# Shaping a nanobody against ribosomal protein uS10

The target is the archaeal small ribosomal subunit protein uS10.

Target sequence: MGKAVIKLFSVDIAKLESVCDEIKAIAKKASIDMRGPIPLPTKRLRVPVRKSPCGSGRESYETWEMRVHKRLIDLQVNERALRYIMRIPIPKDVNIEMEILE

Starting nanobody, numbered sequentially along the chain: QVQLVETGGGLVQPGGSLRLSCTASGYIDDDLIANWVRQAPGKGLEWLSGINYGGNRIYYVDSVKGRFTISRDNAKNTLYLQMNSLQPDDTAVYFCARGRGIVYRPGDAEYWGQGTQVTVSS

Here is the predicted structure of the unmutated complex.
């Protein structure tokens, strides 16, 4: 095993940080090198939402903003560390994308 | 009894795209990772990508990151691999597999599909 690049993102920064802390704890326990968590730019998603169409018959809109917080972690991994990371219970609103470099 | 059936393979020109599907019959434990694995002629198994049941944990080998996209539709019991920018060295039999982690060898998966041939040739 070589290196893993882990991208984590969520609208809930507290849950995101909790998952990052669990990954850090696994890296320390397994004595593997870790860089990060590096905060990446927050993605802002703007969603136009139709308000009520009643009354005048003109459509009106309001904008809802969703902020997606992102973190990047680089690890030097082995099979044991990957097993522990894959066993971390991840909340549904935290997303993980992992790239494994051979 | 669980069966995995891959479809969507075929012949494609370099730079082309294919979308592989893998439909499961029967119940598969939600804790298993759905994987795509390939085997080129005369070579061993190469793990490509994995996704958990919830779809919020996605894994790629670096050689396919950015070109291949894994996804799943749990309502249809189907796993997908969208393959873009295909090159001749992507020629292989592609298998779907279910295991408790990343599938590097046959024993790592509890369920295997039959494989579908992908040929990239000019």

All structures and outcomes described here are computed, not measured in an experiment.

## 1. Y59F

Tyr59, in the binder's CDR2, rests against the target's Met86 and Met98. What happens when Y59F removes its hydroxyl?

The modelled interaction gets weaker, so the starting design remains the parent, the best so far and the basis of the next change. Phe59 touches both methionines, while the binder's Asp108 now lies near the target's Glu79. That repulsion may contribute, as may the missing hydroxyl.

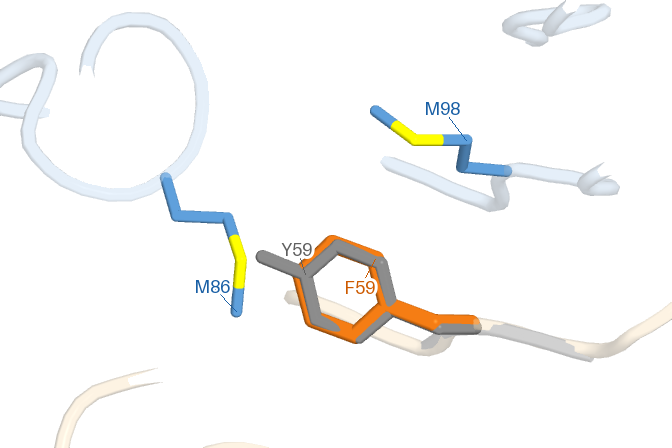
Y59F beside Met86 and Met98, with the old side chain in gray, the new one in orange and target residues in blue. These views use one predicted model apiece and draw its polar contacts as dashes; some don't hold up in repeat predictions, and the text doesn't count them.

## 2. G101E

Gly101 in CDR3 only grazes the target's Met86. How does the binder fare when G101E puts an acidic side chain there?

It scores below the parent, which is kept. The model cannot place it reliably on the target. Glycine's small size or backbone freedom may matter here.

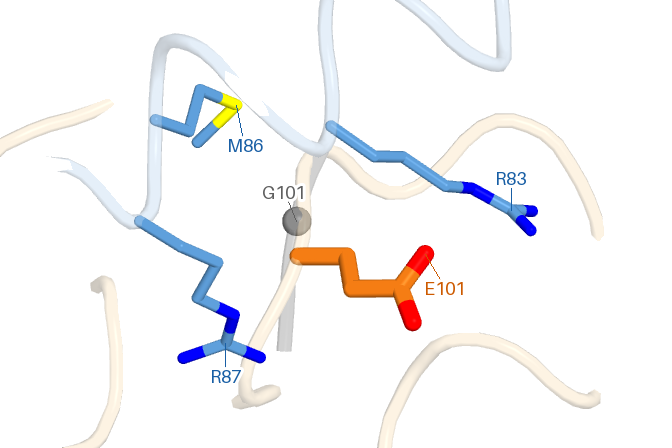
G101E near the target's Arg83, Met86 and Arg87.

## 3. N56D and R105Q

Asn56 in CDR2 hydrogen-bonds to the target backbone at Pro91 and Val94, lies against Asn95 and pairs its main chain with Ile96. Arg105 in CDR3 forms a salt bridge with the target's Glu79. What do N56D and R105Q do together?

They are predicted to be very damaging, and both are dropped. No dependable binding pose emerges. Aspartate lacks asparagine's side-chain hydrogen-bond donor and glutamine lacks arginine's charge, so either change could be responsible.

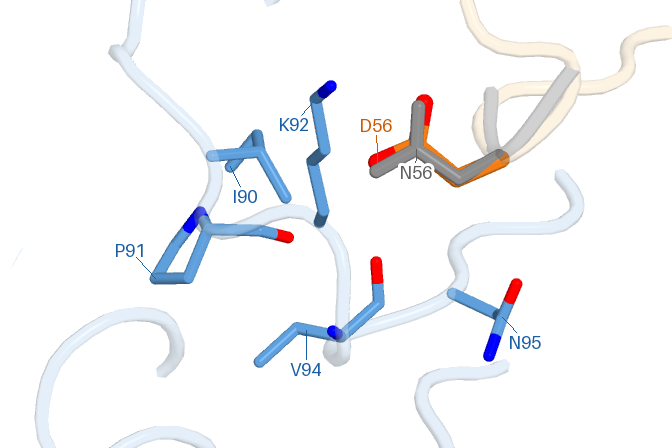
N56D, laid onto the parent's pose, beside the target's Pro91, Val94 and Asn95.

## 4. Y104E

Tyr104 in CDR3 leans on the target's Met1. Does exchanging its ring for a carboxylate, Y104E, help or hurt?

The design is a poorer predicted binder and is set aside. Its placement is uncertain, so contacts cannot explain the result, though an acid may be unwelcome near the target's Glu79.

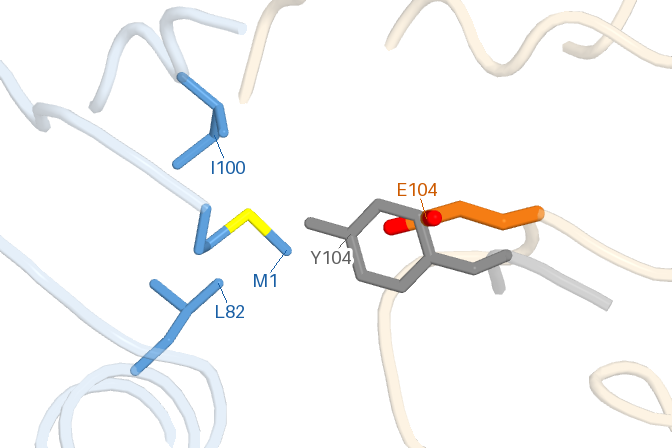
Y104E with the target's Met1, Leu82 and Ile100.

## 5. N56W

The binder's Asn56 bonds to the target backbone at Pro91 and Val94. What follows when N56W substitutes a large aromatic side chain?

The modelled interaction becomes far weaker, and the parent stands. The complex has no well-defined arrangement. Tryptophan is probably too bulky to reproduce the small amide's hydrogen bonds.

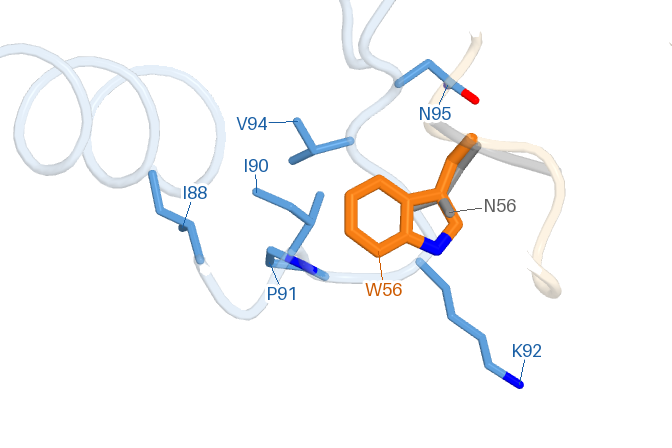
N56W, superimposed on the parent's pose, among the target's Ile90, Pro91, Val94 and Asn95.

## 6. I58K

Ile58 in CDR2 pairs with the target's Ile96 and Met98 through main-chain hydrogen bonds. Does a different side chain, as in I58K, matter?

The change is predicted to be advantageous, and this design becomes the parent. Lys58 keeps the same backbone bonds and adds no contact, leaving the gain unexplained. Longer-range attraction to the target's Glu97 is one possibility.

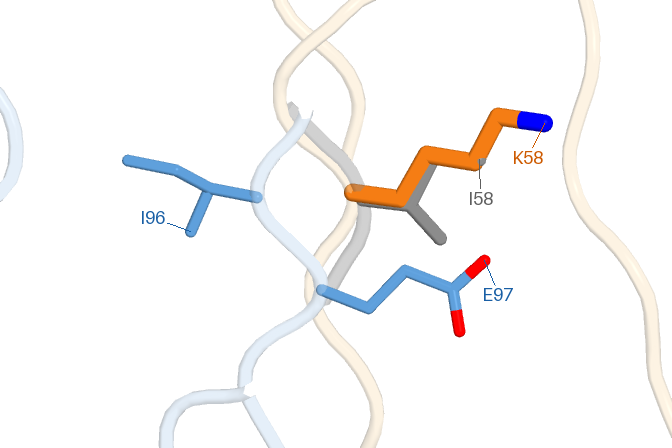
I58K alongside the target's Ile96 and Glu97.

## 7. R57M and Y104R

The binder's Arg57 hydrogen-bonds to the target backbone at Met86 and Ile88 and touches Ile90. In this parent, its Tyr104 lies against the target's Glu79. What comes of combining R57M and Y104R?

The result is expected to be a stronger binder, and both changes are carried forward. Met57 nestles against the target's Ile85, Ile90 and Ile96, a hydrophobic patch that plausibly suits an uncharged side chain. Arg104 takes over the salt bridge to Glu79 from the binder's Arg105, which also loses a close like-charge approach to the target's Arg83. Neither change can be credited alone.

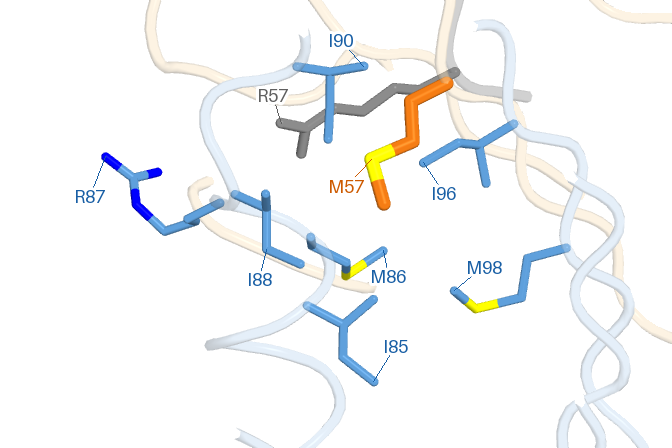
R57M among the target's Ile85, Met86, Ile88, Ile90 and Ile96.

## 8. K58F and R100D

The binder's Lys58 pairs with the target backbone at Ile96 and Met98, while Arg100 in CDR3 sits near the target's similarly charged Arg87. How do K58F and R100D compare with the parent?

Together they score below it, and neither is kept. Phe58 retains the backbone bonds and touches the target's Glu97, and Asp100 forms a salt bridge with the target's Arg83. These favorable-looking contacts do not explain the decline. Losing two positive charges might, but the effects cannot be separated.

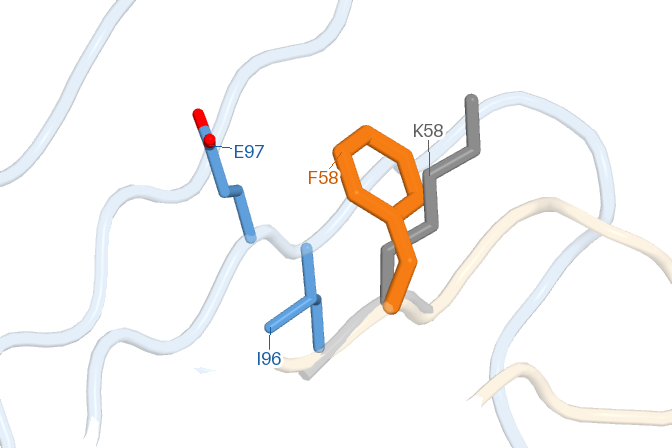
K58F next to the target's Ile96 and Glu97.

## 9. N56F

The binder's Asn56 still reaches the target backbone at Pro91 and Val94. What is the effect of a phenyl ring there, N56F?

This is a much poorer predicted binder, so asparagine stays. The model settles on no trustworthy pose. Phenylalanine cannot supply the amide's hydrogen bonds and may also crowd the target's loop.

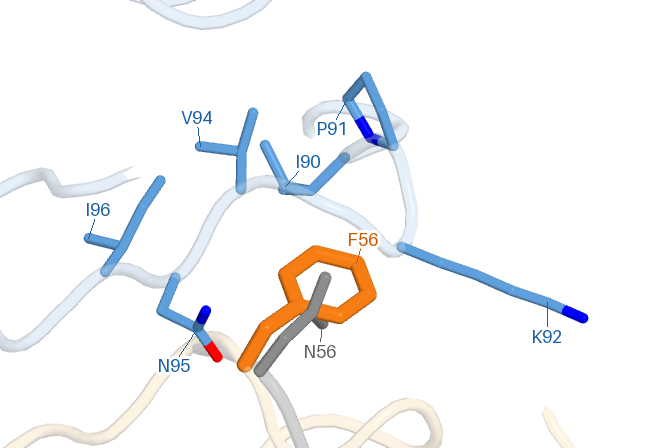
N56F, placed on the parent's pose, near the target's Pro91, Val94, Asn95 and Ile96.

## 10. R100Y

The binder's Arg100 lies close to the target's Arg87. What happens when R100Y alone removes this meeting of positive charges?

The change is predicted to be tolerated, scoring about level with the parent, which is retained. Tyr100 only brushes Arg87. The repulsion apparently costs little, or its relief is offset elsewhere.

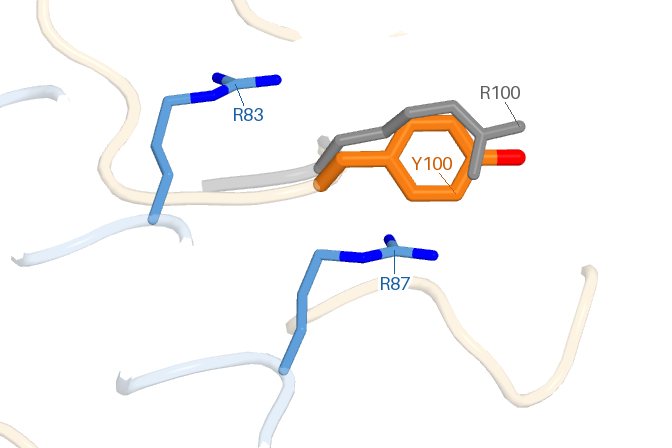
R100Y with the target's Arg83 and Arg87.

## 11. D31W and R104N

Asp31 in CDR1 forms a salt bridge with the target's Arg87, and the binder's Arg104 forms another with Glu79. Where do D31W and R104N leave the design?

It scores far below the parent and is discarded. Its position on the target becomes uncertain. Neither new side chain can form a salt bridge, a likely cause, although each change's share is unknown.

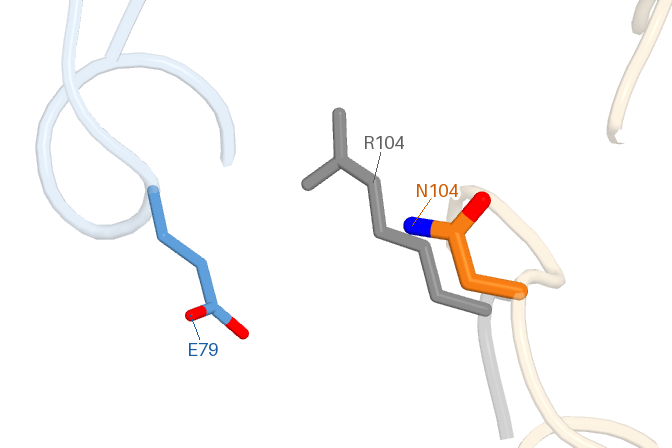
R104N beside the target's Glu79.

## 12. I102L

Ile102 in CDR3 contacts the target's Met86. Does shifting the side chain's branch point with I102L make a difference?

The modelled interaction gets stronger, making this the new parent. Leu102 touches the target's Leu82 as well as Met86. Since the two isomers have the same size, the gain probably comes from a better fit against this helix.

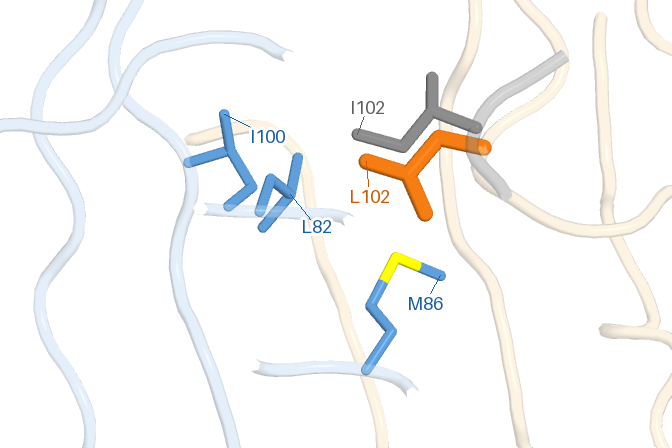
I102L with the target's Leu82, Met86 and Ile100.

## 13. N56E

The binder's Asn56 bonds to the target backbone at Pro91 and Val94, on a loop that also carries Lys92. How does the longer, acidic side chain of N56E fare?

The design is expected to be a far weaker binder, and the parent remains. Glu56 keeps the main-chain bond to Ile96, touches Ile90 and gains a salt bridge with Lys92, but the bonds to Pro91 and Val94 are gone. A charge pair seems a poor substitute for them.

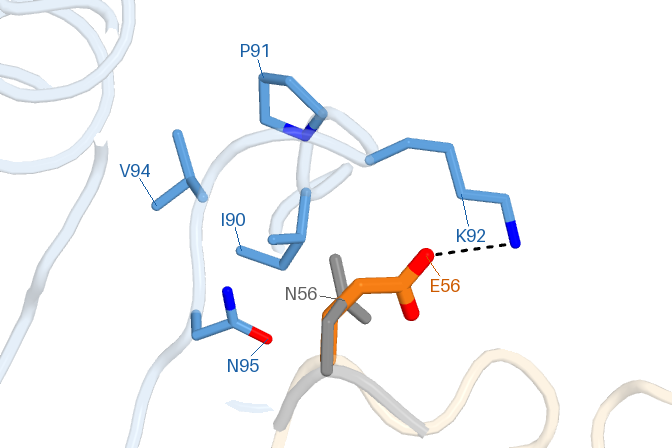
N56E among the target's Ile90, Pro91, Lys92 and Val94.

## 14. R104K

In the current parent, the binder's Arg104 forms salt bridges with the target's Glu79 and Glu102. What does R104K, another positive residue, do?

Predicted binding is essentially unchanged, and arginine is kept. Lys104 makes no persistent contact with the target. Positive charge near these acids may therefore matter more than precise salt bridges.

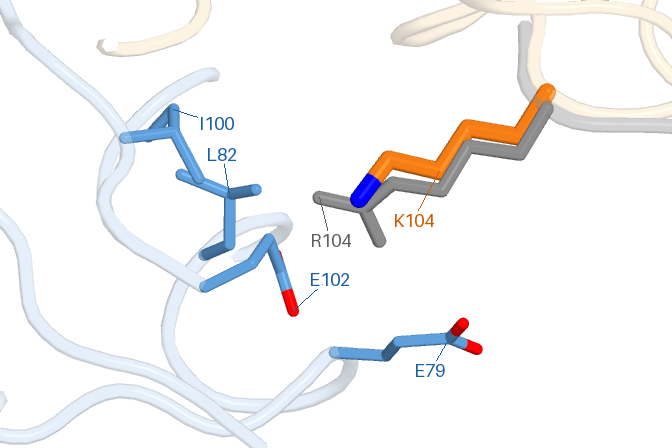
R104K near the target's Glu79, Leu82, Ile100 and Glu102.

## 15. R104E

With the binder's Arg104 paired to the target's Glu79 and Glu102, what happens when R104E reverses its charge?

The change is predicted to be damaging and is not adopted. Glu104 makes only a glancing contact with the target's Met1. Repulsion by the target's acids would fit both this result and that of Y104E.

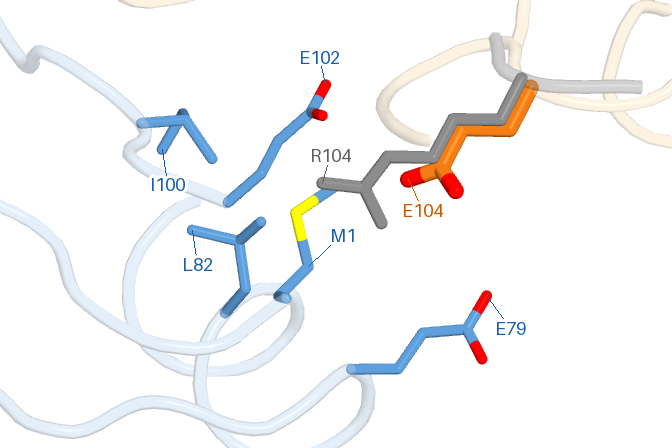
R104E with the target's Met1, Glu79 and Glu102.

## 16. N56G

The binder's Asn56 uses its side chain to meet the target's Pro91, Val94 and Asn95, and its backbone to meet Ile96. What if N56G removes the side chain?

The modelled interaction is much weaker, and the parent is kept. Gly56 retains only the bond to Ile96, and the binder's Ile33 loses contact with the target's Met86. Glycine cannot crowd the site, so the missing amide is the likeliest cause shared by all the replacements here.

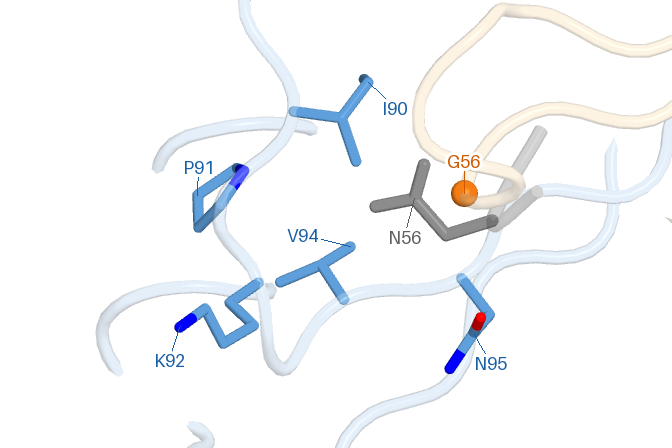
N56G beside the target's Pro91, Val94 and Asn95.

## The resulting design and what the predictions favor

The best design is the one from step 12. It carries R57M, I58K, I102L and Y104R, scores far above the starting nanobody and has a confidently predicted interface.

Final sequence: QVQLVETGGGLVQPGGSLRLSCTASGYIDDDLIANWVRQAPGKGLEWLSGINYGGNMKYYVDSVKGRFTISRDNAKNTLYLQMNSLQPDDTAVYFCARGRGLVRRPGDAEYWGQGTQVTVSS

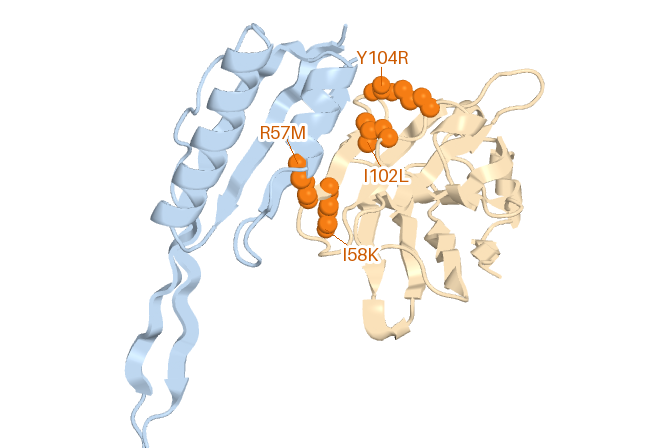
The whole final complex, with the target in pale blue, the binder in pale orange and the side chains that differ from the start as orange spheres.

The predictions favor a binder that pairs its backbone with the target's strand at Ile96, Met98 and Ile100, here through binder positions 56, 58, 60 and 62. Framework side chains support this pairing, with Trp47 against the target's Ile100 and Lys65 bridging to its Glu97. At binder position 58, lysine is preferred to isoleucine. Position 56 calls for asparagine, probably because its amide bonds to the target backbone at Pro91 and Val94.

Beside the strand, the favored side chains are hydrophobic and fitted to the surface. The binder's Met57 covers the target's Ile85, Ile90 and Ile96, although it is tested only together with Arg104. The binder's Ile33, Tyr59 and Leu102 gather around the target's Met86, with leucine also reaching Leu82. Near the target's Glu79 and Glu102, a positive residue is favored at binder position 104, where arginine and lysine do about equally well.

The predictions argue against replacing the binder's Asn56, removing the hydroxyl of Tyr59, placing glutamate at position 101 or 104, or giving up the charges of Asp31 and Arg104 together. A new salt bridge is no guarantee of stronger predicted binding to this target, especially when it costs hydrogen bonds to the backbone.